Scientist: The target is a head-closure protein from an unclassified Caudoviricetes virus: MGNLYTSSFTVWPAGVTDPNYGDIIYNAPTVFKGLFRQGGNLKLTDPKGQEFLPTSTFWSNLEVIAGELFTPNNGDLILRGDHRSADNPASLGAQQIRGQTIEDNSMFGEPVDYIFGTK

The starting nanobody is: QVQLVESGGGVVQPGRSLRLSCAASGSPYHFIETGWYRQAPGKQRELVASIGSYTGTTNYADSVKGRFTISRDNSKNTMYLQMNSLKPEDTAVYYCYAKSRLYVLGGGPYDDEYWGQGTQVTVSS

A model of the two together, with the target as the first chain:
């Protein structure tokens, strides 16, 4: 599965909340090798336990193209493509990860696949 | 809150080696640059070595090229400075340094810098 990941996406990890306004401050991004899918039937569960059908999903074994390795999580900003130099990810349409899951392929000798979804 | 903690300093004779370590904690690993500065008594703090996270590009002060090597161990979130062929001129407090880039929705990015407390290196007979 990892060798079929021919595209990229960028994730800005969520950091602390701005104490004056409540806005989340994001850290420097990592560009992951992966796939982007729009639509589909995969339901994900948000942090409140509610199921939703994501508008977009991002698939990866977390191979890093640029930046530091980390595991993306709900609340991080994500955007299709390589945006390591962007100044304002929100203006480019980056959206928060709202749900995620994994596919454990270890019985086939393959890496774990991560799936992140946005609304 | 990011914290950087140096270790490995000490007193050594000229020609000997030391290895400095810098452990980072308290924040995601999303530094864009990390490295070492030093400050000798009565002098300004100067860059010794740095490494960029995106490019892996290293930068060394001319006075330490060929003698010092910066490296990272990402599995331990730790940075190292291998200091060989030490000279009395290398005597200083050595500071670990990291830079992050932070993004606020609706604003532009800004950089923060983080510094360790320093570790003393003394090279004398």
């Amino acid at each position: 599965m990892g060798n079929l990941y021919t595209s990229s996406f960028t994730v800005w990890p969520a950091g602390v909340t701005d104490p004056n306004y409540g806005d989340i401050i994001y850290n420097a991004p990592t560009v992951f090798k992966g796939l982007f899918r729009q639509g589909g039937n995969l339901k994900l569960t948000d942090p409140k336990g509610q199921e939703f059908l994501p508008t977009s999903t991002f698939w990866s074994n977390l191979e890093v193209i640029a930046g530091e390795l980390f595991t993306p999580n709900n609340g991080d900003l994500i955007l299709r493509g390589d945006h390591r130099s962007a100044d304002n990810p929100a203006s480019l349409g980056a959206q928060q990860i709202r749900g995620q899951t994994i596919e454990d392929n270890s019985m086939f000798g393959e890496p774990v696949d991560y799936i992140f979804g946005t609304k | 809150q990011v914290q950087l903690v140096e270790s490995g300093g000490g007193v050594v004779q000229p020609g000997r080696s030391l290895r400095l370590s810098c452990a980072a904690s308290g924040s995601p690993y999303h530094f864009i640059e990390t490295g070492w500065y030093r400050q000798a008594p009565g002098k300004q703090r100067e860059l010794v070595a740095s490494i960029g996270s995106y490019t892996g590009t290293t930068n060394y002060a001319d006075s330490v090229k060929g003698r010092f090597t910066i490296s990272r161990d990402n599995s331990k979130n730790t940075m190292y400075l291998q200091m060989n062929s030490l000279k009395p001129e290398d005597t200083a407090v050595y500071y670990c340094y990291a830079k992050s880039r932070l993004y606020v929705l609706g604003g532009g990015p800004y950089d923060d810098e983080y510094w360790g407390q320093g570790t003393q290196v003394t090279v004398s007979s």

Numbering each chain sequentially, where do they meet?

Colleague: Mainly along the target's strand and loop from Ile25 to Pro29, and around its Glu68. The binder's Tyr103, in CDR3, pairs backbones with target Tyr26 and rests against Trp12 and Pro29, while framework Arg72 forms a salt bridge with target Glu68. All structures and binding changes here are computed, not measured.

Scientist: Take Tyr54Thr/Arg101Glu/Leu105Phe/Pro109Tyr. Binder Tyr54, in CDR2, hydrogen-bonds to the target's Pro29 backbone and contacts Ala66, Gly67 and Arg84. In CDR3, Arg101 pairs backbones with target Ala28, Leu105 touches Tyr26, and Pro109 touches Asp87.

Colleague: This mutant is predicted to diminish binding, so the starting design stays. No reliable pose emerges, and the edits' effects cannot be separated.

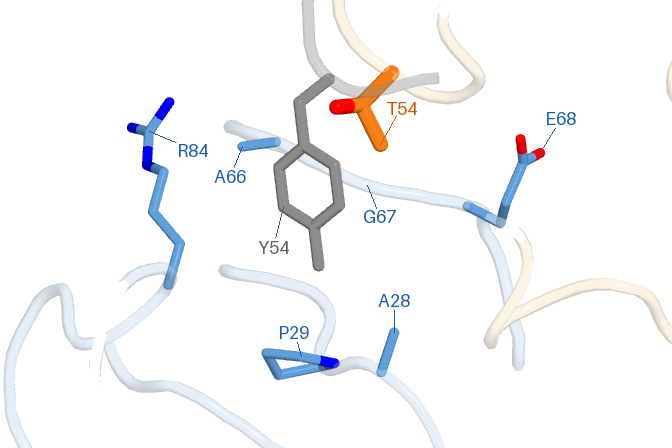
Tyr54Thr overlaid on the earlier pose near target Pro29, Ala66 and Arg84, with the old side chain gray, the new orange and target residues blue. These views use one predicted model apiece and draw its polar contacts as dashes; the text counts only contacts that most of the models share.

Scientist: What about Gly108Tyr? That CDR3 glycine only grazes target Asp87.

Colleague: Predicted binding is improved, making this the current lead. The tyrosine finds no lasting partner, so contacts don't explain the gain. Replacing glycine may restrain the loop.

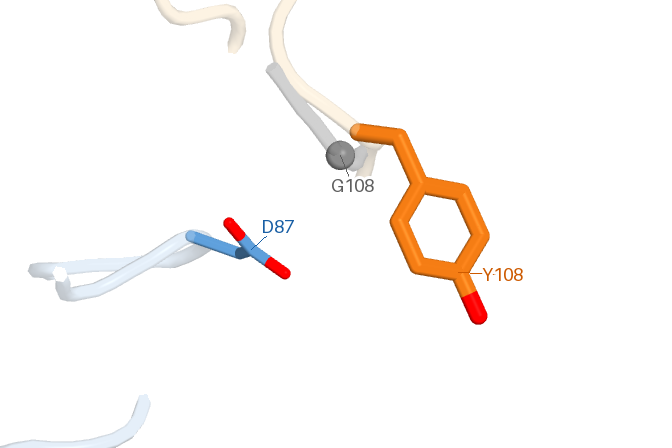
Gly108Tyr beside target Asp87.

Scientist: And Leu105Gly, removing the side chain against target Tyr26?

Colleague: Predicted binding is essentially unchanged, and the lead stands. Gly105 pairs backbones with target Ile24, and binder Gly106 with Ala90, among other shifts. Those bonds may offset the lost packing.

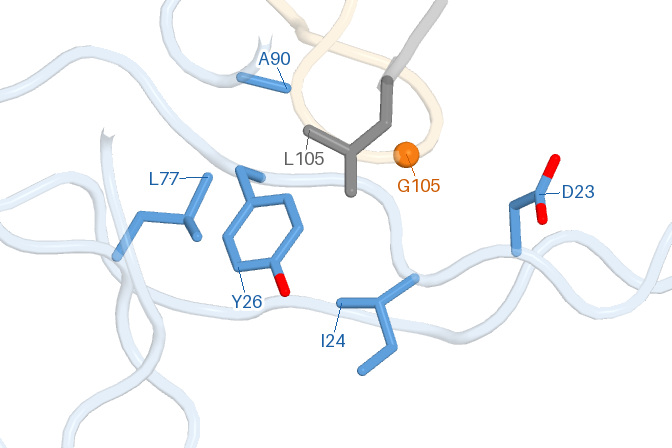
Leu105Gly near target Ile24, Tyr26 and Ala90.

Scientist: Next door in CDR3, Val104 brushes target Ile25. How does Val104Pro fare?

Colleague: It comes out ahead in the prediction and joins Tyr108 in the current lead. Proline touches Ile25 just as lightly, but binder Tyr103 now reaches target Asp87. The ring may hold the loop in a suitable shape.

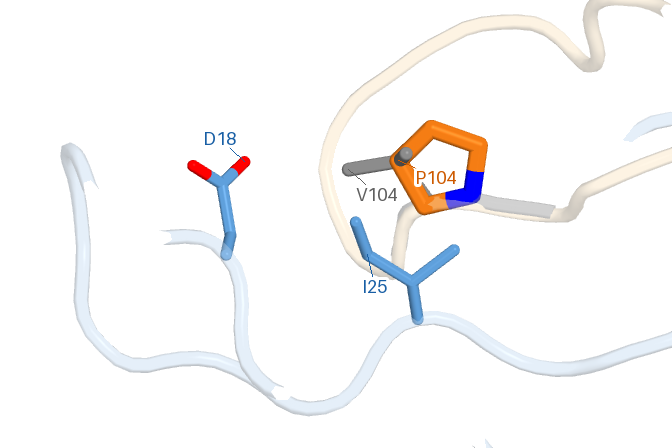
Val104Pro near target Asp18 and Ile25.

Scientist: Then Pro104Arg, replacing that light contact with Ile25?

Colleague: The two are about level by the score, so proline stays. Arginine lies against target Ile25 and forms salt bridges with Asp18 and Asp23. These perhaps only compensate for giving up proline's rigidity.

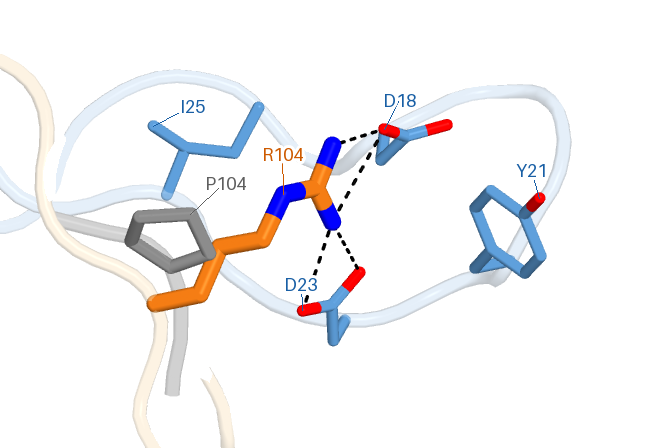
Pro104Arg near target Asp18, Asp23 and Ile25.

Scientist: Consider Tyr29Arg/His30Phe/Tyr54Leu/Arg101Val. In CDR1, Tyr29 skims target Glu68, and His30 sits against Pro13, Asn27, Ala28 and Phe70. Tyr54 and Arg101 bond to the target's backbone at Pro29 and Ala28.

Colleague: Predicted binding is sharply reduced, and the mutant is dropped. It has no dependable pose. Leucine lacks Tyr54's hydroxyl, which could matter, but any of the edits might contribute.

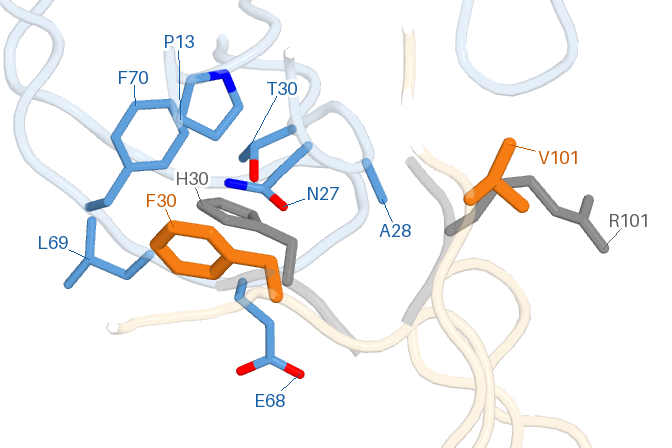
His30Phe and Arg101Val near target Pro13, Ala28 and Phe70.

Scientist: What of Phe31His/Tyr54Lys/Pro104Arg? Phe31, in CDR1, has a faint contact with target Glu68, Tyr54 lies by Pro29, and Pro104 by Ile25.

Colleague: It falls far behind the current lead in the prediction, with no convincing placement. Arg104 was tolerated alone, which casts suspicion on the other edits or the combination.

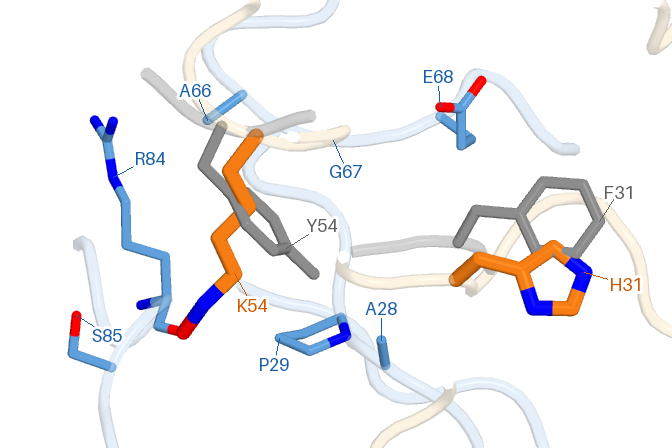
Tyr54Lys and Phe31His near target Pro29, Glu68 and Arg84.

Scientist: And Phe31Gln alone, at the edge of target Glu68?

Colleague: Predicted binding hardly moves, so Phe31 remains. Glutamine is equally marginal there, and binder Tyr103 loses its contact with target Asp87. Position 31 apparently doesn't need an aromatic ring.

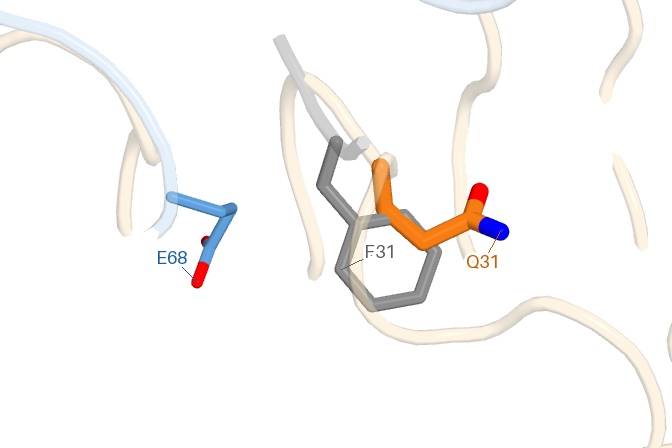
Phe31Gln beside target Glu68.

Scientist: How about Arg101Leu? The arginine meets target Ala28 backbone to backbone.

Colleague: That edit is predicted to impair binding and is discarded. The backbone bond survives, so contacts leave this unexplained. Arginine's charge may suit this acidic target, or its side chain may support the loop.

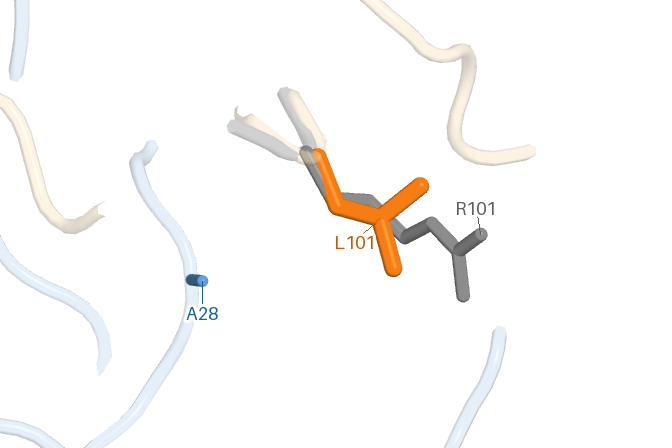
Arg101Leu beside target Ala28.

Scientist: Take Phe31His/Ser53Gly/Leu105Glu/Pro109Asp. Phe31 and CDR2's Ser53 lightly touch target Glu68, Leu105 contacts Asp23 and Tyr26, and Pro109 meets Asp87.

Colleague: It is far inferior by the score, leaving the lead in place. The pose becomes uncertain. New carboxylates beside the target's aspartates could be repelled, though neither edit is isolated.

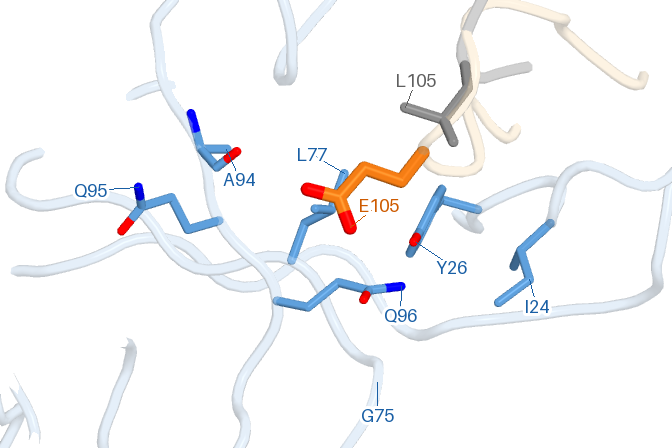
Leu105Glu overlaid on the earlier pose near target Ile24 and Tyr26.

Scientist: What does His30Ile do where histidine meets target Pro13, Asn27, Ala28 and Phe70?

Colleague: It leaves predicted binding about the same and isn't adopted. Isoleucine keeps Asn27 and Ala28 but trades Pro13 and Phe70 for Glu68, while binder Tyr54 loses target Arg84. The packing seems roughly equivalent.

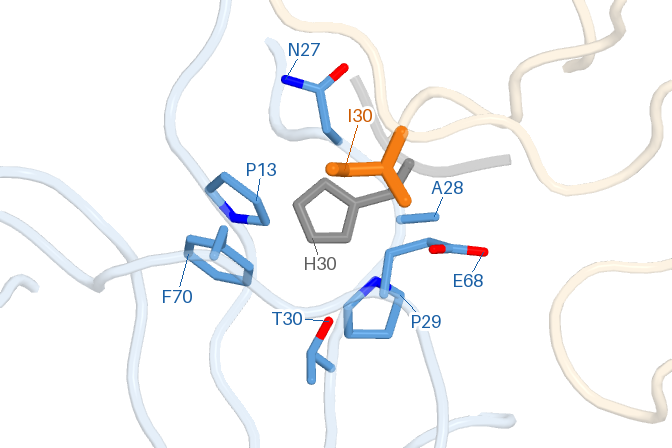
His30Ile near target Asn27, Ala28, Glu68 and Phe70.

Scientist: And Phe31Lys, given phenylalanine's slight contact with target Glu68?

Colleague: The prediction is a near tie, so the lead holds. Lys31 gains a salt bridge and a backbone hydrogen bond to Glu68, but binder Arg72 loses its own bridge there. One positive partner probably just replaces another.

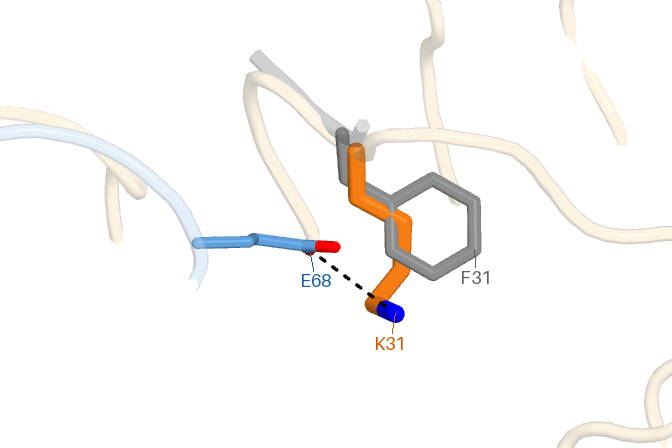
Phe31Lys beside target Glu68.

Scientist: Consider His30Arg/Thr55Gly/Leu102His/Gly107Arg. His30 still sits between target Pro13 and Phe70, and Thr55, in CDR2, has no stable partner. In CDR3, Leu102 rests on target Ile25 and Gly107 grazes Asn88.

Colleague: Together they are predicted to boost binding, and all enter the current lead. Arg30 keeps Pro13 and Phe70 while hydrogen-bonding to target Thr30 and the backbones of Ala28 and Glu68. Arg107 forms salt bridges with target Asp18 and Asp23 and leans on Tyr21. His102 retains Ile25, Gly55 stays free, and binder Arg101 loses its Ala28 bond. The arginines plausibly suit these oxygen-rich patches, but no single edit can be credited.

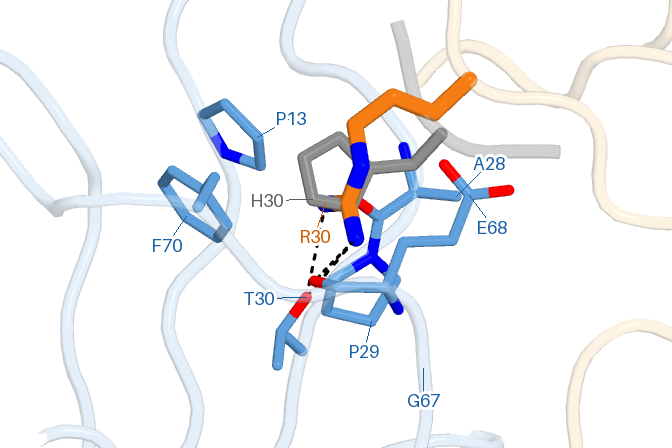
His30Arg near target Ala28, Thr30, Glu68 and Phe70.

Scientist: Now Arg30Asn/Tyr54Gln/His102Asn/Pro109Asn? Arg30 has those hydrogen bonds, Tyr54 bonds to target Pro29, His102 touches Ile25, and Pro109 touches Asp87.

Colleague: Predicted binding is greatly reduced, and none is kept. No trustworthy pose remains. Amides can hydrogen-bond, but may lack the reach and packing surface of the residues they replace.

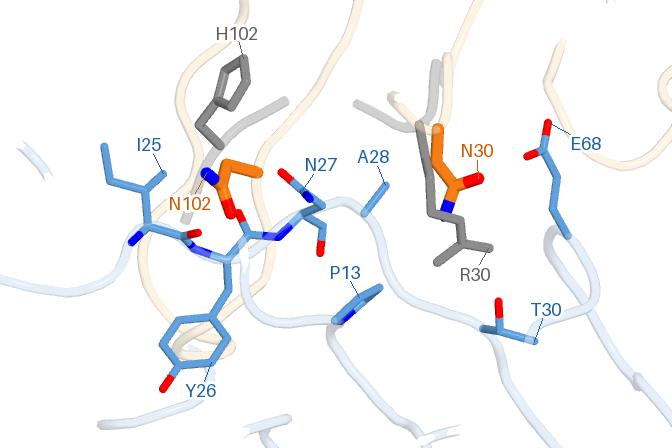
Arg30Asn and His102Asn overlaid on the earlier pose near target Ile25, Ala28 and Thr30.

Scientist: What about Gly52Asn/Leu105Gly/Asp112Val? Gly52 in CDR2 and Asp112 in CDR3 make no persistent contact, and Leu105 lies on target Tyr26.

Colleague: This mutant is superior by the score and becomes the current lead. Gly105 hydrogen-bonds through its backbone to target Asp23 and Ile24, while Asn52 and Val112 stay off the target. Binder Pro28 and Tyr29 now reach target Val16, with Tyr29 also touching Gly15, though Arg30 leaves Pro13. Leu105Gly alone was neutral earlier, so the gain may depend on its companions or the changed lead.

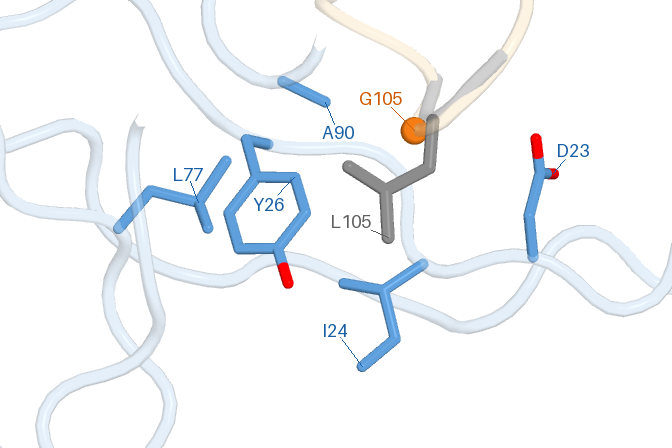
Leu105Gly near target Asp23, Ile24 and Tyr26.

Scientist: Which design is best overall?

Colleague: That one, carrying His30Arg/Gly52Asn/Thr55Gly/Leu102His/Val104Pro/Leu105Gly/Gly107Arg/Gly108Tyr/Asp112Val. It is far ahead of the start in the prediction, with a moderately confident interface.

Its sequence is: QVQLVESGGGVVQPGRSLRLSCAASGSPYRFIETGWYRQAPGKQRELVASINSYGGTTNYADSVKGRFTISRDNSKNTMYLQMNSLKPEDTAVYYCYAKSRHYPGGRYPYDVEYWGQGTQVTVSS

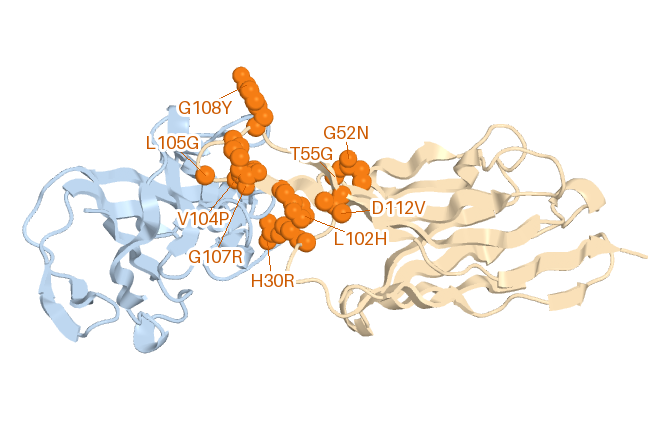
The final complex, with the target pale blue, the binder pale orange and side chains differing from the start as orange spheres.

Scientist: So what does this target want from a binder?

Colleague: The predictions favor backbone pairing along the target's strand, with binder Tyr103 against Tyr26 and Gly105 against Ile24. Aromatic side chains at binder 29 and 103 cover that strand and its neighbors, Tyr54 holds the target's Pro29 region, and Pro109 meets Asp87. Binder arginines at 30, 72 and 107 supply hydrogen bonds and charge around target Glu68, Asp18 and Asp23, although those at 30 and 107 arrived in a group. Pro104 and Tyr108 each help with little direct contact, possibly by shaping CDR3.

The predictions argue against leucine in place of binder Arg101. Every mutant replacing Tyr54 or Pro109, or adding an acid to CDR3, fares worse, though always alongside other edits. Extra salt bridges from binder 31 or 104 bring no predicted gain, so a new contact should be weighed against what it displaces.